# Nanobody replacements at a glutaredoxin interface

The target is glutaredoxin: MENSQLRAKIYGIPEDVYRCAGCAAVKEIFDEFKIPYEFIDVIYMAGDVQYNYKAIEEAAKASGVFPSKRVNYPVVILGGVYYPNLRTIKERLGELGYDIDSLD

Starting nanobody, numbered sequentially along the chain: EVQLVESGGGLVQAGGSLRLFCAASGFASDDRTMAWLRQAPGKRREWVAMILLGNKIKYADSVKDRFTISRDNAKNTVSLQMNSLKPEDTAIYFCAAIEIEPLGDLKIKYHWGQGTQVTVSS

Computed backbone of the complex, before any changes:
């Protein structure tokens, strides 16, 4: 039996660029449950504002809006599956045995 | 209405110091990335210092260790302390606020002040 650890990927806006409440909320949940995640900056500051076009395209494809680039951030992939909002993320974590009630 | 008003410019001898101020209104300065940029005669506008959300700070190499950007939330101001000034620092200095629309295409909007002249004589 191969060991498999639940992992997440978050396409989002870094907090030093914009106060993204959804990004913060998802990170807090994953930190609380010790779920490892990668945070992928779709925008960043390097002299001026820079777009991570590869990440934006990936987020658009994962969330089903591609070829549109009008993405609602964050885009969250949990265990390889896209979840459109915080409610569905919490529901999935509950199905997996995480104590969702402790988040209140 | 978003407004930015720069002040503190003037004439100073090489090696001297000046402090620039940027008064912000219509928004809280700690809700935006704030920057100082400058434009010398005949040159393109270049950014020199930036203070991001959470007070993360970046400087252009040409001003590193000589200039200090800071934010005063109580006065809703951003300032630029300029030390060891050189004639090459002569420019109009602009304060800017960077606004990002997080929904859709991450549209960027810049708000600019009118600028304040800094002249460094040798």
């Amino acid at each position: 039996m191969e060991n498999s650890q639940l992992r997440a990927k978050i396409y989002g806006i870094p907090e030093d660029v914009y106060r993204c409440a959804g990004c913060a909320a998802v990170k807090e949940i994953f930190d609380e449950f010790k779920i490892p995640y990668e945070f992928i900056d779709v925008i960043y500051m390097a002299g001026d504002v820079q777009y991570n076009y590869k990440a934006i395209e990936e987020a658009a494809k994962a969330s089903g809006v591609f070829p549109s680039k009008r993405v609602n951030y964050p885009v969250v992939i949990l265990g390889g599956v896209y979840y459109p909002n915080l409610r569905t993320i919490k529901e999935r974590l509950g199905e997996l045995g995480y104590d969702i009630d402790s988040l209140d | 209405e978003v407004q930015l008003v720069e002040s503190g410019g003037g004439l100073v001898q090489a090696g001297g110091s000046l402090r620039l101020f940027c008064a912000a209104s219509g928004f809280a300065s700690d809700d935006r990335t704030m920057a100082w940029l400058r434009q010398a005669p005949g040159k393109r506008r270049e950014w020199v210092a930036m203070i991001l959300l959470g007070n993360k700070i970046k400087y252009a190499d040409s001003v590193k260790d000589r200039f200090t950007i800071s934010r005063d939330n109580a006065k809703n101001t951003v300032s630029l302390q300029m030390n060891s000034l050189k004639p090459e620092d002569t420019a109009i200095y602009f304060c800017a606020a960077i606004e990002i629309e997080p929904l859709g295409d991450l549209k960027i909007k810049y708000h600019w002040g009118q600028g304040t002249q800094v002249t460094v004589s040798s």

All structures and binding effects described here are computed, not measured.

## CDR1, CDR2 and the nonpolar side chains of CDR3

The starting nanobody serves as the template, and the first mutant combines Asp30→Trp in CDR1 with Leu52→Glu in CDR2. The backbone of Asp30 hydrogen-bonds to target Arg19, while Leu52 lies against target Asp16 and Met45. Predicted binding is greatly reduced. No reliable pose emerges, but a carboxylate beside Asp16 is a plausible liability. The pair alone cannot show which replacement is responsible.

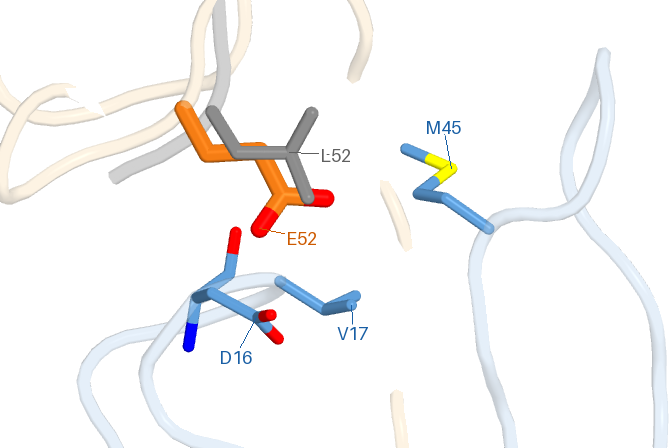
Leu52→Glu laid onto the template's pose near target Asp16, Val17 and Met45, with the old side chain gray, the new one orange and target residues blue. Throughout, dashed lines are the polar contacts of just the one model drawn; the description keeps to bonds found in a majority of the models.

The next mutant pairs Thr33→Leu in CDR1 with Leu106→Met in CDR3. Thr33 touches target Met45, and Leu106 sits in a hydrophobic pocket of target Ile13, Val42, Ile43, Tyr51, Ile56 and Tyr73. Predicted binding is essentially unchanged, so the template stays. Leu33 meets target Val17 instead, and Met106 keeps the pocket contacts except Ile56, suggesting that a flexible nonpolar chain can stand in for leucine.

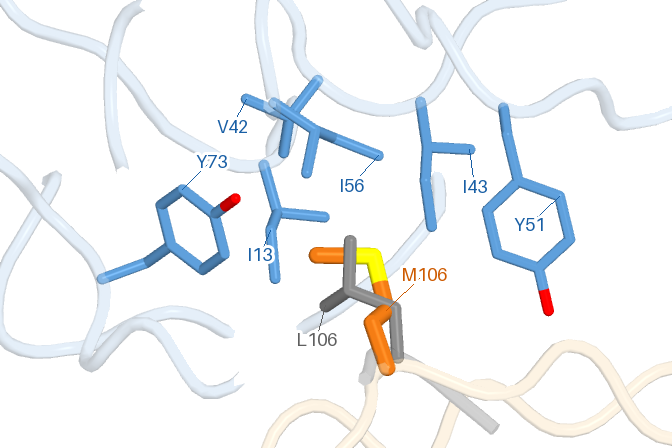
Leu106→Met among target Ile13, Val42, Ile43, Tyr51, Ile56 and Tyr73.

Leu52→Glu now appears alone, changing the side chain that covers target Asp16 and Met45. The mutant ranks lower and cannot be placed reliably. Lost nonpolar contact and charge repulsion are likely causes. The drop is smaller than with Asp30→Trp included, which suggests that the tryptophan carries its own cost.

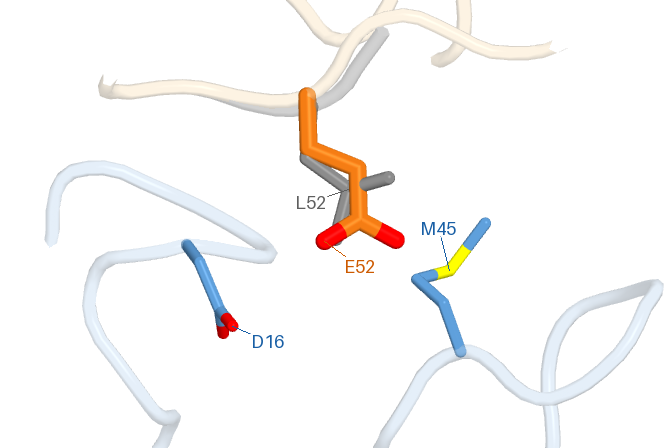
Leu52→Glu beside target Asp16 and Met45.

Leu53→Arg in CDR2 comes with Leu106→Gln in the pocket. Leu53 lies along the target loop from Asp16 to Arg19 and shares a backbone hydrogen bond with Asp16. The calculation strongly disfavors this mutant and leaves its pose uncertain. Burying a polar amide in the pocket may be costly, although the arginine could also contribute.

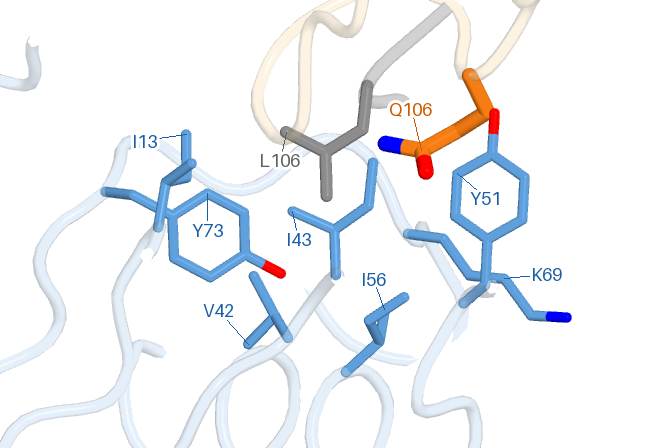
Leu106→Gln laid onto the template's pose, among target residues including Ile13, Ile43, Tyr51 and Tyr73.

Asp30→Ala and Ile98→Met alter the CDR1 residue bonded to target Arg19 and a CDR3 residue touching target Met45 and Val49. The result is a much poorer predicted binder. With no dependable pose, contacts cannot explain why these modest changes cost so much.

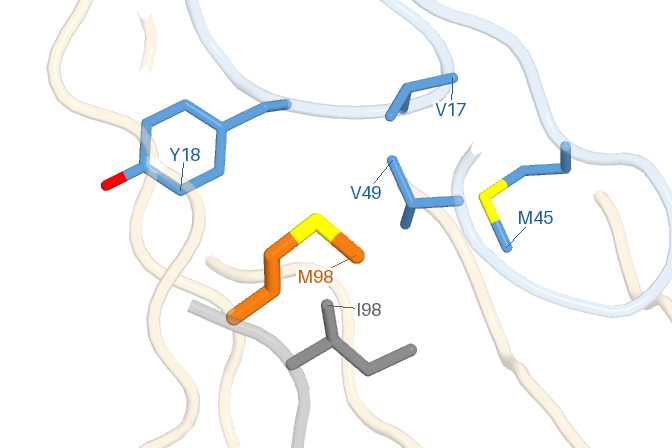
Ile98→Met near target Val17, Tyr18, Met45 and Val49.

## The CDR3 tip beside target Arg70 and Val71

Gly104→Pro replaces a residue that makes a backbone-to-backbone hydrogen bond with target Val71. The modelled interaction gets much stronger, and this mutant becomes the template. Pro104 loses that bond and only grazes Arg70 and Val71. Elsewhere, binder Met50, Ile100 and Ile108 gain contacts with target Asp48, Ile13 and Gln50, respectively. Binder Thr33 and Lys58 release target Met45, and Leu53 leaves target Arg19. Proline restricts the backbone, so it probably helps by holding CDR3 in a shape that suits the target.

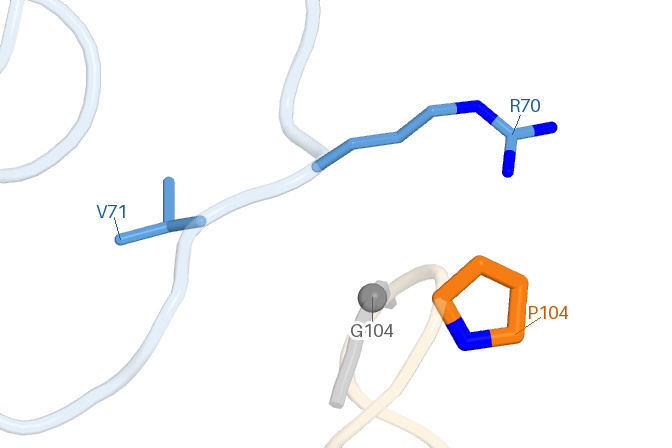
Gly104→Pro beside target Arg70 and Val71.

## CDR2 against the target's Asp16 loop

On the Pro104 template, Leu53→Arg changes the side chain resting on target Asp16, Val17 and Tyr18. Predicted binding is reduced. Arg53 keeps those contacts, reaches target Arg19 and hydrogen-bonds to the backbone of target Glu15. However, binder Ile100 loses target Val17 and binder Pro102 loses target Tyr18, so the new contacts may come at the expense of CDR3 packing.

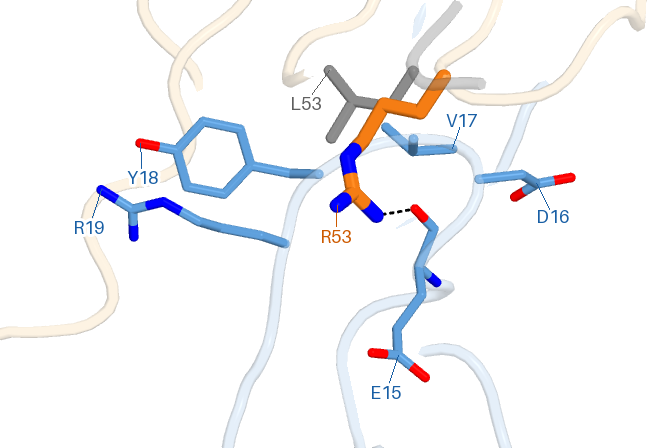
Leu53→Arg along target Glu15 to Arg19.

Leu52→Lys puts a positive charge where leucine meets target Asp16 and Met45. This mutant ranks far lower. Lys52 retains both contacts and forms a salt bridge with Asp16, but binder Lys56 loses its own bridge to that residue, and Ile100 loses target Ile13. One salt bridge is thus traded for another. Since both charges are disfavored at position 52, the site probably prefers a nonpolar side chain.

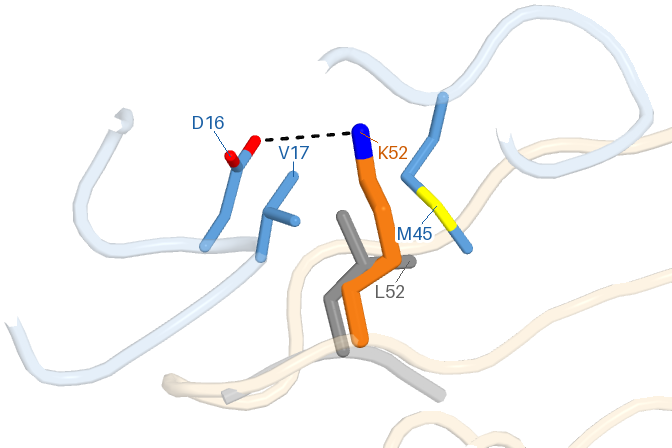
Leu52→Lys near target Asp16, Val17 and Met45.

Leu53→Val shortens the side chain lying across target Asp16, Val17 and Tyr18. The modelled interaction gets much weaker. Val53 keeps the backbone bond but no longer reaches Val17, and CDR3 loses contacts with target Ile13, Val17 and Tyr18. Valine seems too short to seat this loop properly, despite new CDR1 contacts with target Tyr18 and Arg19.

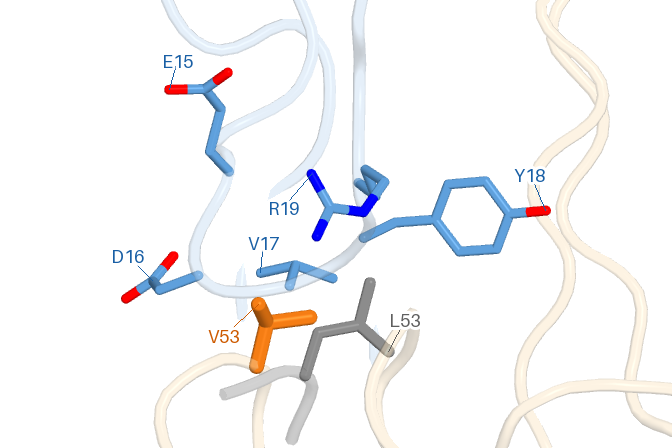
Leu53→Val along target Glu15 to Arg19.

## Along CDR3 and the neighboring CDR2

Pro104→Glu places an acid at the loop tip, where proline brushes target Arg70 and Val71. Predicted binding is sharply reduced. Glu104 forms a salt bridge with Arg70, yet the contacts with target Asp48, Ile13 and Gln50 that arrived with proline disappear. This supports the idea that loop shape matters more here than a charge pair.

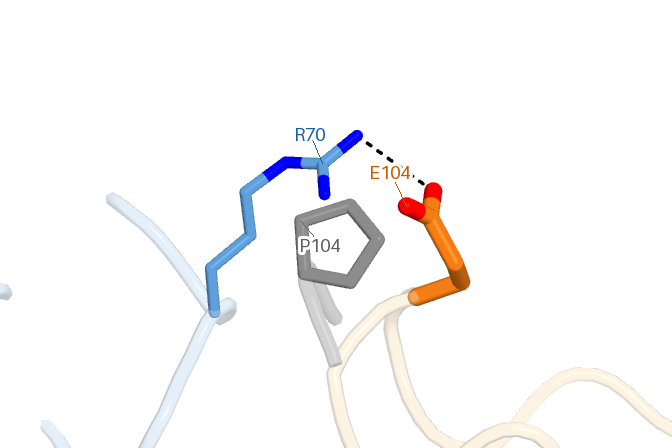
Pro104→Glu beside target Arg70.

Ile100→Glu and Ile108→Met change both sides of CDR3. Ile100 contacts target Ile13, Val17, Tyr18 and Ile43, while Ile108 lies against target Ile43 and the Val49 to Tyr51 strand. The pair is heavily disfavored by the calculation, with no trustworthy pose. A charge in the nonpolar surroundings of position 100 is a likely problem, though neither replacement is tested alone.

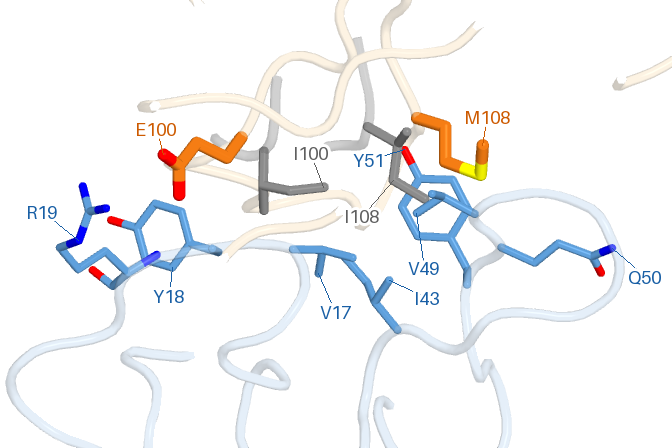
Ile100→Glu and Ile108→Met laid onto the template's pose, near target residues including Val17, Tyr18, Ile43, Val49 and Tyr51.

Leu106→Ile and Ile108→Leu exchange isomers in the pocket and on the target's Val49 to Tyr51 strand. The mutant ranks far below the template, and its placement is unresolved. Size and hydrophobicity hardly change, so side-chain branching probably matters at one or both sites.

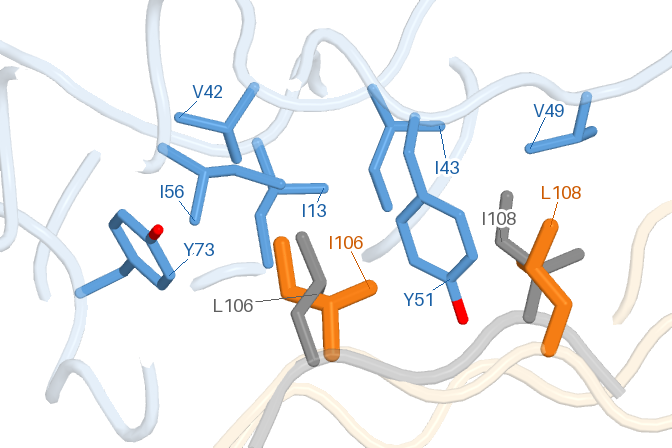
Leu106→Ile and Ile108→Leu among target Ile13, Val42, Ile43, Val49, Tyr51, Ile56 and Tyr73.

Leu53→Gln introduces an amide where leucine covers target Asp16, Val17 and Tyr18. It gives a far poorer predicted binder without a settled pose. Taken with arginine and valine, this suggests that both leucine's reach and its nonpolar tip are useful.

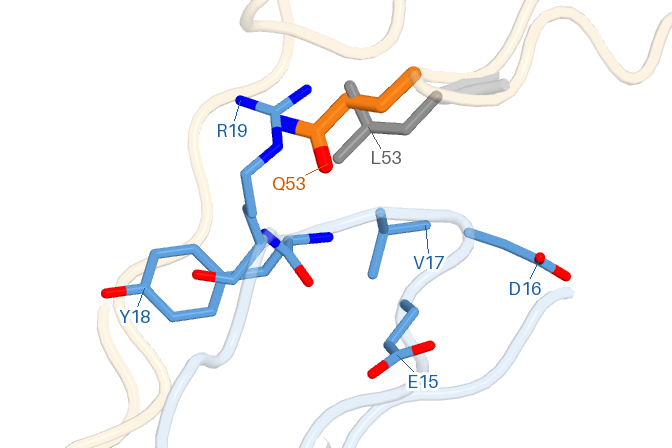
Leu53→Gln laid onto the template's pose along target Glu15 to Arg19.

Leu52→Asn and Leu106→Tyr replace the leucine beside target Asp16 and Met45 and the one in the pocket. Predicted binding is greatly reduced, and no contacts can be assigned with confidence. Asparagine may be too polar, tyrosine too bulky, or both.

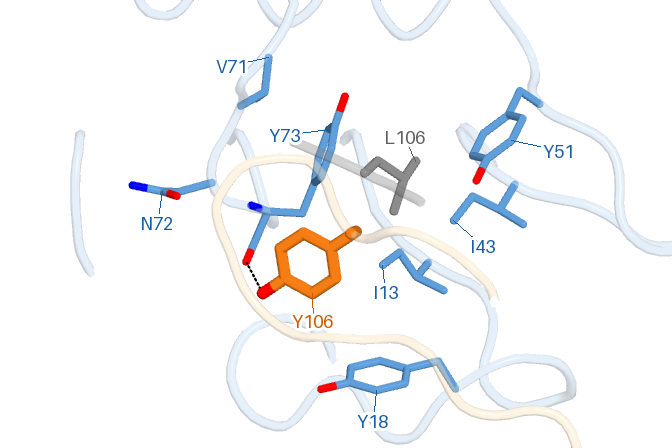
Leu106→Tyr near target Ile13, Tyr18, Ile43, Tyr51 and Val71 to Tyr73.

Ile100→Val and Pro102→Ala trim CDR3 residues that both touch target Tyr18, with Ile100 also meeting Ile13, Val17 and Ile43. The modelled interaction gets weaker. Val100 loses Val17, Ala102 leaves Tyr18 and only skims the target, and binder Leu106 loses target Ile13. Looser packing or a more flexible loop could outweigh the new contacts of binder Arg32 and Glu99 with Tyr18.

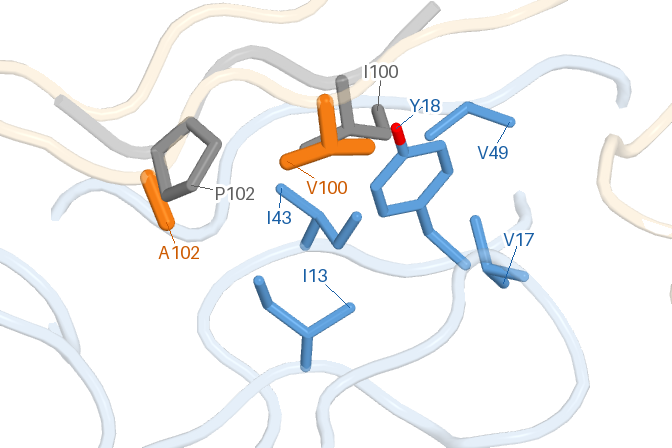
Ile100→Val and Pro102→Ala near target Ile13, Val17, Tyr18, Ile43 and Val49.

## Around target Asp16, Val17 and Lys69

Thr33→Ile in CDR1 is combined with Asp105→Glu in CDR3. Thr33 makes only glancing contact with target Asp16 and Val17, as does Asp105 with target Lys69 and Arg70. Predicted binding is improved, and both replacements join Pro104 in the template. Ile33 now rests against Val17, and Glu105 against Lys69. Each larger side chain may close a small gap, but their contributions cannot be separated. Leu33 also reached Val17 in an earlier pair without a net gain, so that contact alone may not suffice.

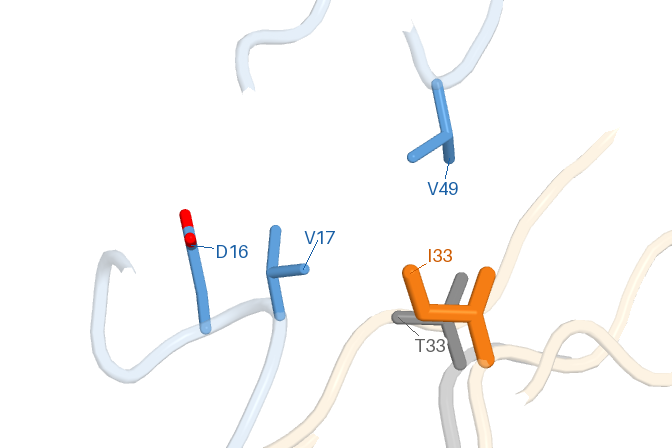
Thr33→Ile near target Asp16, Val17 and Val49.

Leu53→Arg is paired with Gly54→Val on this template. Leu53 covers target Asp16, Val17 and Tyr18, while Gly54 has no lasting target contact. The mutant ranks about the same and is not carried forward. Arg53 trades Val17 for target Arg19, bringing like charges close, and binder Asp30 loses its bond to Arg19. Val54 gains contact with Asp16, which may offset the cost seen earlier for arginine, although the template also differs.

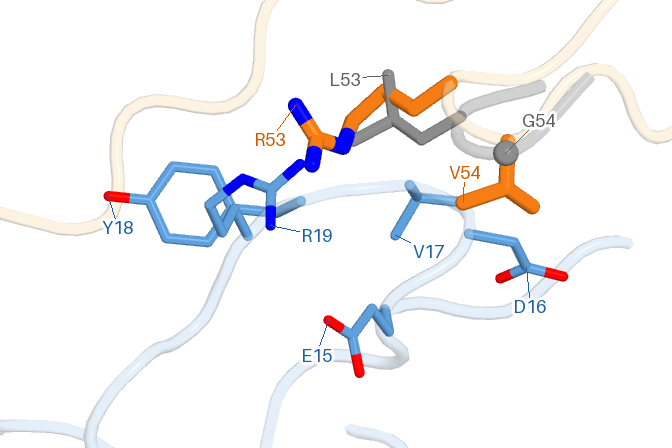
Leu53→Arg and Gly54→Val along target Glu15 to Arg19.

## The whole interface

The best design carries Thr33→Ile, Gly104→Pro and Asp105→Glu. It ranks far higher than the starting nanobody, and its interface is predicted with confidence.

Its sequence is: EVQLVESGGGLVQAGGSLRLFCAASGFASDDRIMAWLRQAPGKRREWVAMILLGNKIKYADSVKDRFTISRDNAKNTVSLQMNSLKPEDTAIYFCAAIEIEPLPELKIKYHWGQGTQVTVSS

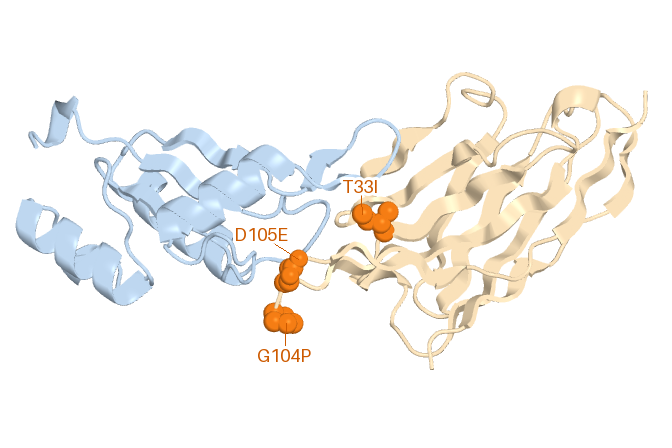
The final complex, with glutaredoxin pale blue, the nanobody pale orange and the side chains that differ from the start as orange spheres.

The predictions favor a closely fitted, largely nonpolar CDR3. Binder Leu106 fills the pocket around target Ile13, Ile43 and Tyr73, where methionine also appears tolerated. Binder Ile100 and Pro102 cover target Tyr18, while Ile98 and Ile108 meet the strand carrying target Val49. Proline at 104 gives the clearest gain, probably by shaping the loop, and isoleucine at 33 with glutamate at 105 is favored as a pair.

Against the target's Asp16 to Arg19 loop, the calculation prefers leucine at binder positions 52 and 53. Beside them, binder Lys56 pairs with target Asp16 and binder Asp31 with target Arg19. The predictions argue against charge at 52, a lone shorter or polar replacement at 53, and salt bridges gained at the cost of packing. Paired replacements also warn, less specifically, against changing Asp30 or Ile98 and against adding polarity, adding aromatic bulk, trimming or rebranching among the hydrophobic CDR3 contacts.